The target is the cell shape determination protein CcmA from Micrococcales.

Target sequence: MDTAAPSTISDQTILTGETSGTVTVLDGGTLVIDGSHDGTVVLEGGGALFVRGVLNGALEVGSLSTATISGDVSGKIDIRIAGTIVVEGEGRVAGPVANYGSFTNRGLRSGPVVGREPDDQDGAVNAEPVHPGIYNYTLPPRG

Starting binder sequence: SKEILKIEAEMERRPVETEAVIKEMKRRGFSKKEIRAVVKQYEEVMDILQEMLEEAIAAAEAANN

Predicted starting complex, target first:
């Protein structure tokens, strides 16, 4: 079952099924992805994202916005100045990263990074490229 | 070259963007420590962009000789 997610979020919204579309999270908004979402998520000035399920698409972490990843993100990640992403111990991100803010990794990341270096913490994985400049963006099954 | 122009555009955008963010942080009552952390992020980004620009210029000059 495929459901279009709201295009803008200004309060708390939880996506539990299979959803699609571009979602913009405004200042004051919180998006929680418990299911599987196909599409781009944009966090604007103070928006918050929690990925506990799967995000298949690009993620833009705007200034003063925060993304917390406990599940999987597959796609390009752009982090603006004063934007923050935290990949928790069970979290996994696969794709190229442009980091102009803060990127803390306690889980797994796979992909090239331009900008500021991620902070890979104890036990975190920065997956090696399969060839110079070439990364495996396919995340292993969870169980 | 197109790469040089792209990097230069980023270097022009980042100071304006950062100034706006810091102004908003002050309006929202963020601490001096939090604001200094953003200034540090900005300074690192500008250093990285400058290094990329110098590398792109050097590459373009090598290609022309």
């Amino acid at each position: 079952m495929d459901t279009a997610a709201p295009s803008t979020i200004s309060d708390q919204t939880i996506l539990t099924g299979e959803t699609s579309g571009t979602v913009t999270v405004l200042d004051g908004g919180t998006l929680v992805i418990d299911g599987s979402h196909d599409g781009t998520v944009v966090l604007e000035g103070g928006g918050a994202l929690f990925v506990r399920g799967v995000l298949n698409g690009a993620l833009e972490v705007g200034s003063l916005s925060t993304a917390t990843i406990s599940g999987d993100v597959s796609g390009k990640i752009d982090i603006r100045i004063a934007g923050t992403i935290v990949v928790e111990g069970e979290g996994r991100v696969a794709g190229p990263v442009a980091n102009y803010g803060s990127f803390t990794n306690r889980g797994l990341r796979s992909g090239p990074v331009v900008g500021r270096e991620p902070d890979d913490q104890d036990g975190a994985v920065n997956a090696e490229p399969v060839h110079p400049g070439i990364y495996n963006y396919t995340l292993p099954p969870r169980g | 070259s197109k790469e040089i122009l792209k990097i230069e555009a980023e270097m022009e955008r980042r100071p304006v963007e950062t100034e706006a963010v810091i102004k908003e942080m002050k309006r929202r009552g963020f601490s001096k420590k939090e604001i200094r952390a953003v200034v540090k992020q900005y300074e690192e980004v500008m250093d990285i962009l400058q290094e990329m620009l110098e590398e792109a210029i050097a590459a373009a000059e090598a290609a022309n000789n």

All structures and binding effects described here are computed predictions, not experimental findings.

When F30T and V45R are modeled together in the starting binder, the complex is strongly destabilized. Originally, loop residue F30 grazes target L64, and V45 in helix 2 rests against target Y100 and R116. The mutant cannot be placed reliably on the target. An arginine beside R116 plausibly brings crowding and repulsion, but neither edit is isolated. The starting binder remains the reference.

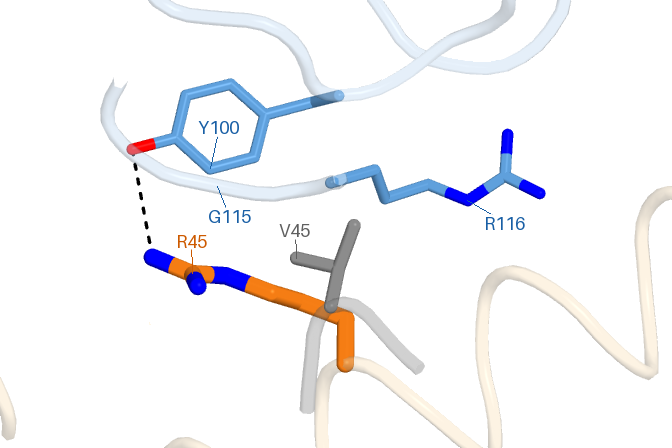
V45R beside target Y100, G115 and R116, with the old side chain gray, the new one orange and target residues blue. Dashes in these pictures mark polar contacts in a single prediction; the text goes by what most predictions agree on, which may be fewer bonds.

E44G probably makes a worse binder, by prediction, and is dropped. E44 in helix 2 lies along target R116 and forms a salt bridge with it. Glycine supplies neither contact and may also loosen the helix.

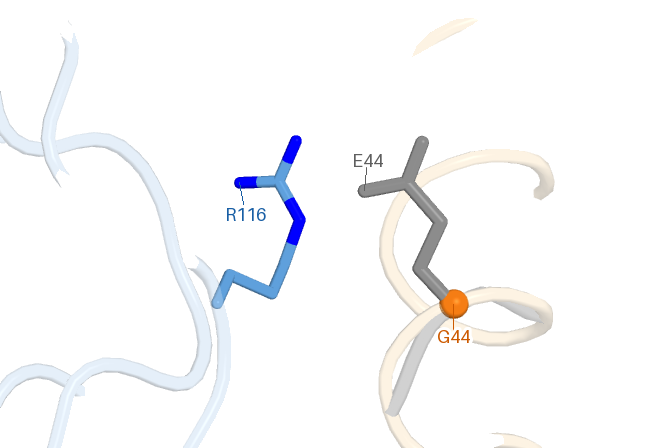
E44G beside target R116.

In this model, Y42D appears to leave the binder better at binding the target. The helix 2 tyrosine only brushes target I81, whereas aspartate settles against it. On helix 1, binder E10 gains a salt bridge to target R80 and contact with target Y100, while binder R13 comes to rest on R80. The benefit may therefore come from a shift in how the binder sits. This mutant becomes the reference.

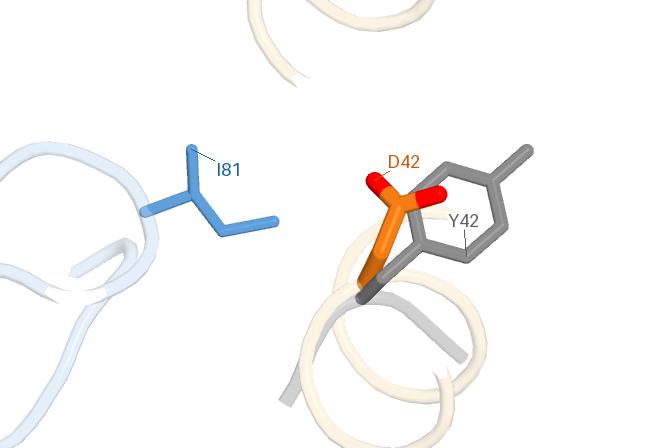
Y42D beside target I81.

R28K seems to leave predicted affinity intact. Either basic side chain at this helix 1 position forms a salt bridge with target D27, although binder E24 now sits near that like-charged aspartate. The reference keeps R28.

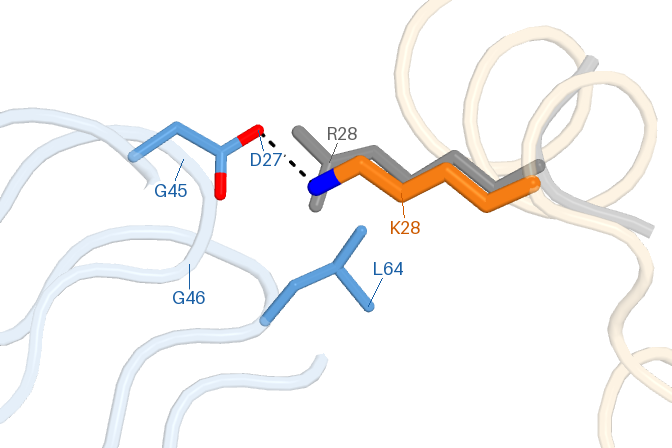
R28K with target D27, G45, G46 and L64.

Introduce V21I and Q41L, and what you get is a decline in predicted binding. In helix 1, isoleucine meets target S63 and L64 just as valine does. In helix 2, leucine touches target I81 and R116 but cannot make glutamine's hydrogen bonds to the target's A82 backbone and S102. Binder V38 also loses contact with A82. The missing hydrogen bonds are a likely cause, though V21I may contribute, and neither edit is kept.

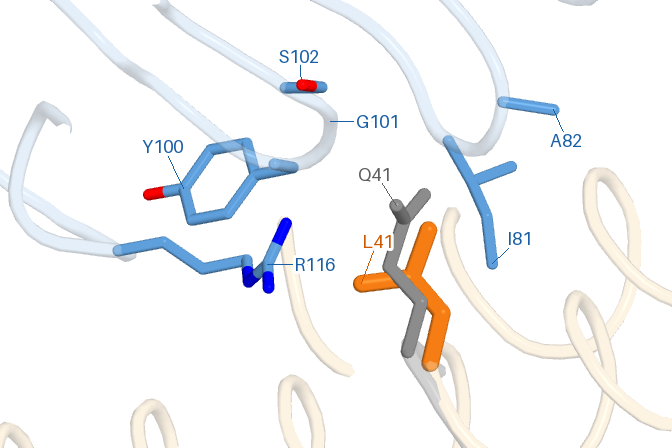
Q41L with target I81, A82, G101, S102 and R116.

For R14Q, the predicted call is better binding. R14 in helix 1 leans on target I81 but holds its positive charge close to target R80. Neutral glutamine only skims target R80, I81 and Y100, and binder E17 loses its contact with I81. Relief from repulsion appears to outweigh the lost packing. The reference now carries R14Q and Y42D.

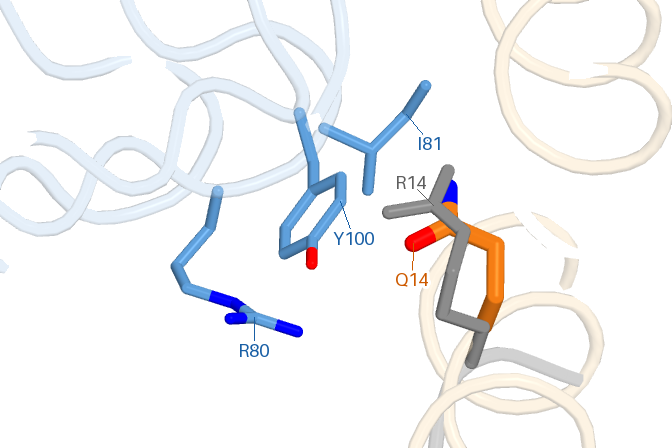
R14Q with target R80, I81 and Y100.

When R28H is modeled, the complex is essentially unaffected. Histidine gives up the salt bridge to target D27 and finds no lasting contact in its place, which suggests that this charge pair contributes little. The reference stands.

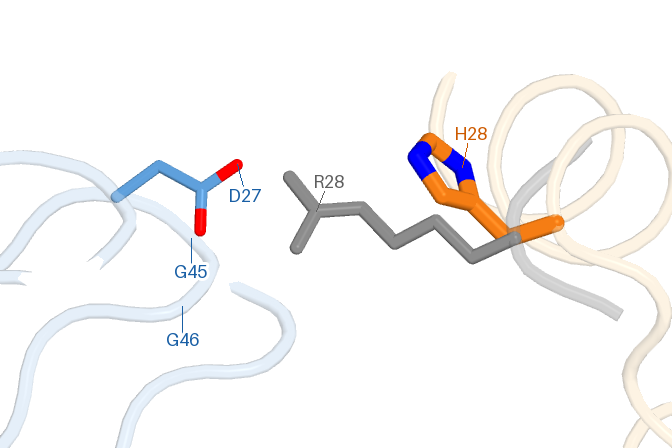
R28H near target D27, G45 and G46.

The prediction marks E17G as probably a much worse binder. In the reference, E17 in helix 1 forms a salt bridge with target R80. Glycine removes it, and binder R13 also stops resting on R80. Lost charge pairing and a more flexible helix could both matter, and E17 is retained.

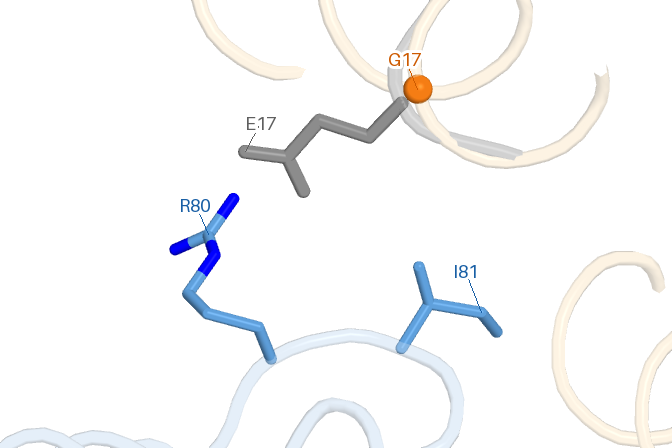
E17G near target R80 and I81.

In this model, E44F appears to leave the binder far worse at binding the target. Phenylalanine still lies against target R116, but without the salt bridge. Binder Q41 gains a hydrogen bond to the target's G101 backbone while losing contact with R116, and binder V38 parts from target I81. Together with E44G, this suggests that position 44 needs its negative charge and that bulk is no substitute. The edit is discarded.

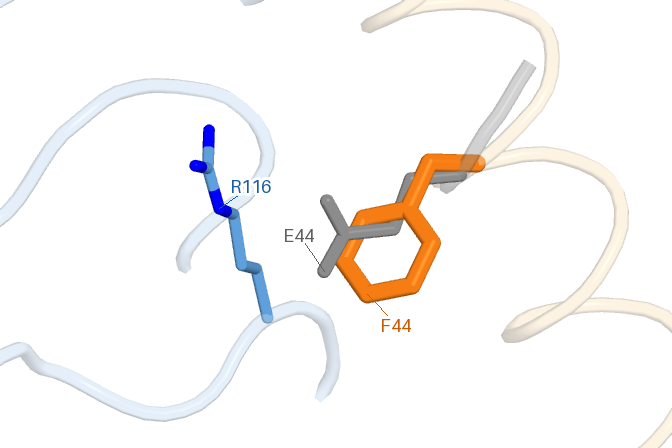
E44F beside target R116.

Combining E10Q and D42E seems to diminish predicted affinity. Glutamine at position 10 keeps neither the salt bridge to target R80 nor the contact with target Y100, and binder R13 slips off R80. Position 42 only brushes target I81 with either acid. The contacts point toward E10Q without proving it responsible, and the reference is unchanged.

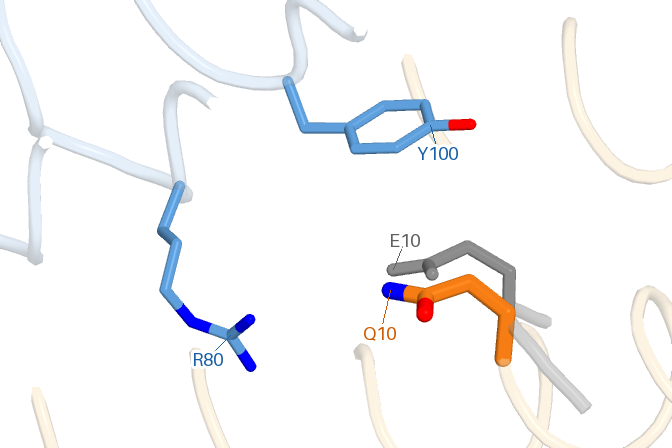
E10Q near target R80 and Y100.

Introduce R28K and D42Y, and the result is an improvement in predicted binding. Lysine preserves the salt bridge to target D27, and the restored tyrosine grazes target I81 much as aspartate does. Binder E24 comes near D27, and binder V38 loses contact with I81, so the contacts do not explain the gain. R28K alone was neutral earlier, and aspartate was preferred at position 42, but both comparisons had R14 present. These effects may depend on the surrounding sequence. Both edits enter the reference.

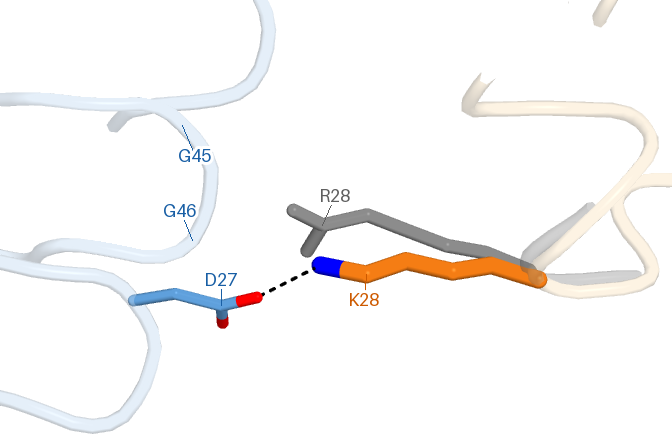
R28K near target D27, G45 and G46.

For M25L, the predicted call is no real difference. Both hydrophobic side chains reach from helix 1 to target L64. Target A82 gains contact with binder V21 and loses it with binder V38, while binder R13 no longer rests on target R80. Leucine seems an adequate substitute, but the reference keeps methionine.

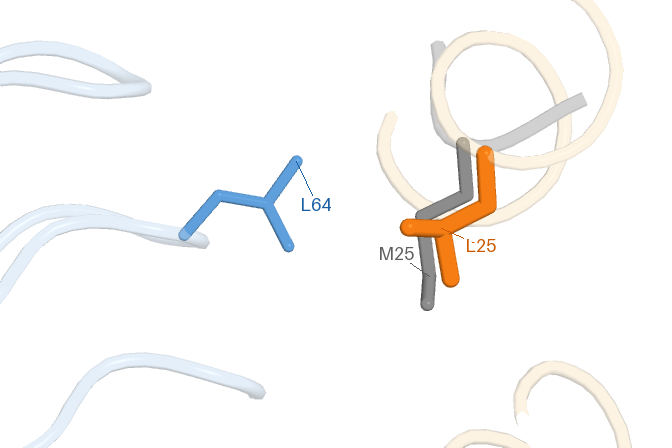
M25L beside target L64.

When Q14W and K28E are modeled together, the complex is greatly destabilized. Tryptophan presses against target R80, I81 and Y100, which glutamine hardly reaches, while glutamate forfeits the salt bridge to target D27. Binder E10, R13 and Q41 lose their respective contacts with target Y100, R80 and S102. Since R28H shed the same bridge harmlessly, likelier causes are the large ring displacing its neighbors, repulsion between the new acid and D27, or both. Neither edit is kept.

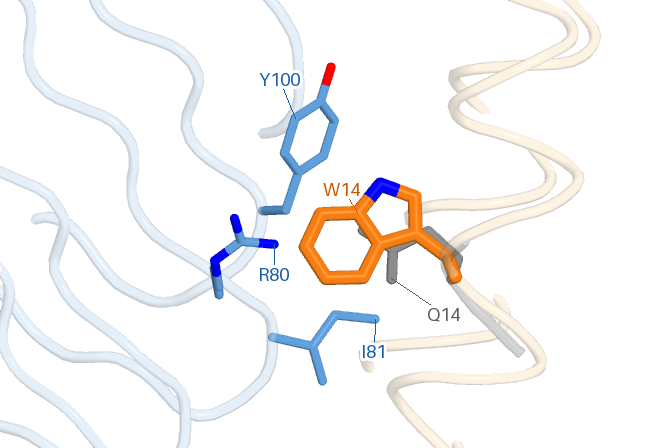
Q14W with target R80, I81 and Y100.

R13K is probably a neutral change, according to the prediction. Lysine in this helix 1 position loses arginine's packing against target R80 and leaves a positive charge nearby. That packing therefore seems to matter little by itself. R13 stays in the reference.

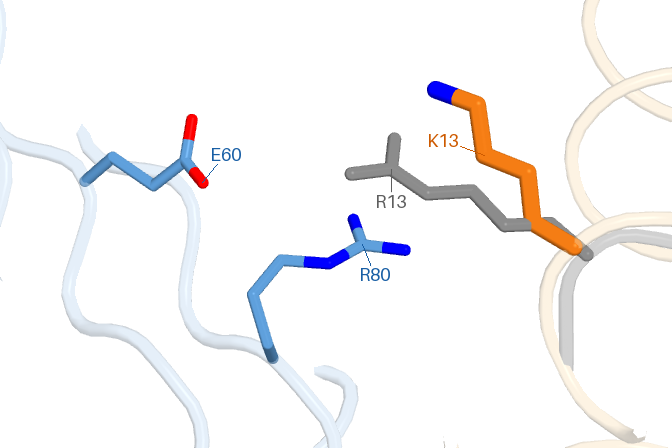
R13K near target E60 and R80.

In this model, I48H appears to make the binder worse at binding the target. I48 in helix 2 covers target G115 and R116. Histidine keeps the G115 contact and adds a hydrogen bond to its backbone, but lets go of R116. The new bond apparently does not repay the loss of nonpolar packing, and the edit is dropped.

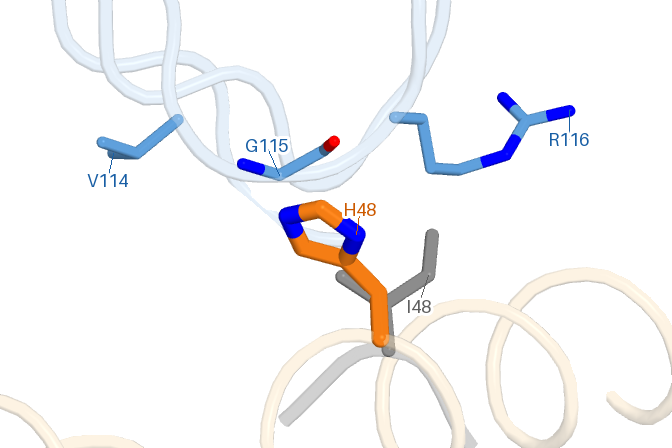
I48H with target V114, G115 and R116.

V21Y seems to diminish predicted affinity sharply. Tyrosine touches target S63 and L64, as valine does, yet binder Q41 on the other helix loses its hydrogen bond to target S102. The ring may be too large for this site and push the binder out of position. Valine is retained.

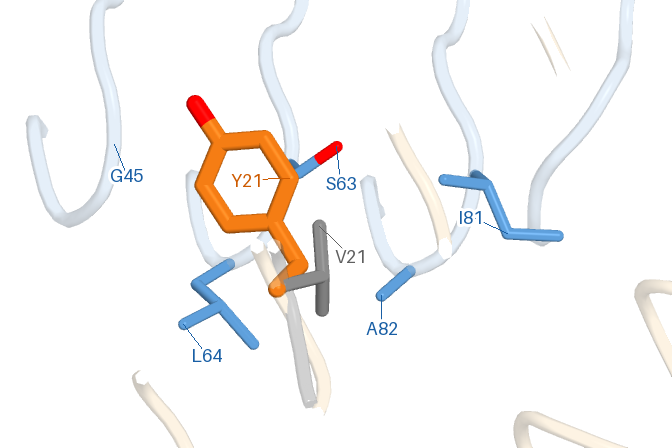
V21Y with target S63, L64, I81 and A82.

Introduce E10F and Q41R, and what you get is a steep decline in predicted binding. In the reference, binder E10 engages target R80 and Y100, while binder Q41 fits among target I81, G101 and R116 and hydrogen-bonds to the target's A82 backbone and S102. The mutant has no dependable bound arrangement, so its contacts are unknown. Removing an acid beside R80 and adding a long, positive side chain beside R116 could each hurt. Both edits are rejected.

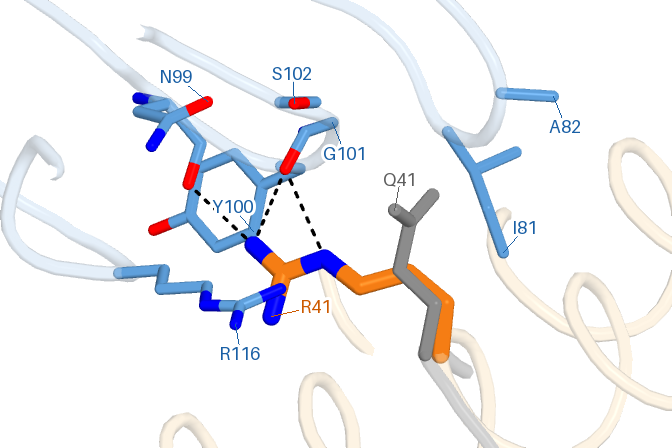
Q41R with target I81, A82, G101, S102 and R116.

For E17P with E44L, the predicted call is far worse binding. The pair removes the acids that bridge to target R80 and R116, and proline is also liable to disrupt helix 1. The model finds no trustworthy placement for this mutant, and the damage cannot be divided between the edits. The reference stands.

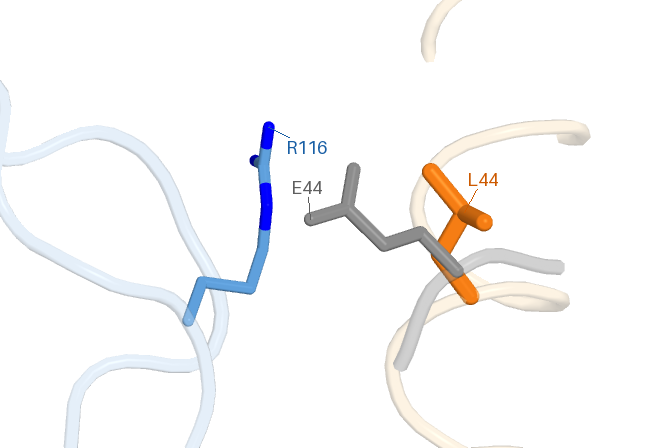
E44L beside target R116.

The best design overall is the reference established by R28K and D42Y. With position 42 back to tyrosine, it differs from the start only by R14Q and R28K. It is predicted to bind far better than the starting binder, and its interface is modeled with confidence.

Final binder sequence: SKEILKIEAEMERQPVETEAVIKEMKRKGFSKKEIRAVVKQYEEVMDILQEMLEEAIAAAEAANN

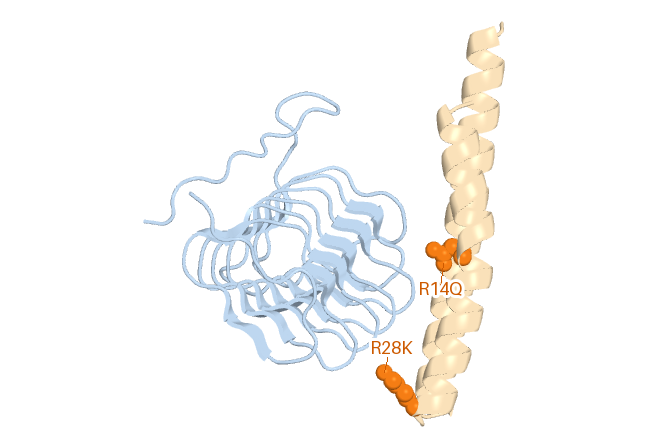
The whole final complex, with the target pale blue, the binder pale orange and the side chains changed by R14Q and R28K as orange spheres.

The predictions favor a binder that meets the target's R80 and R116 with acids: binder E10 and E17 for R80, and binder E44 for R116. Single edits support E17 and E44, while the evidence for E10 comes from paired edits. Near target R80, neutral glutamine is favored over arginine at binder position 14. Glutamine also appears suited to position 41, where it hydrogen-bonds to the target's A82 backbone and S102, although it is never edited alone.

Around these polar contacts, the favored binder offers nonpolar side chains: a compact V21 against target S63 and L64, methionine or leucine at 25 against L64, V45 against target Y100 and R116, and I48 over target G115 and R116. Binder V38, L49 and M52 meet target A82, Y100 and V114 respectively, but are untested. Binder position 13 accepts arginine or lysine, position 28 tolerates histidine as well, and the preference at 42 seems to depend on context.

The predictions argue against losing the binder's interface acids, placing a large ring at 21, or putting histidine at 48. Less directly, they disfavor glycine or proline within the helices, arginine at 41 or 45 beside target R116, and a bulky residue at 14 combined with an acid facing target D27.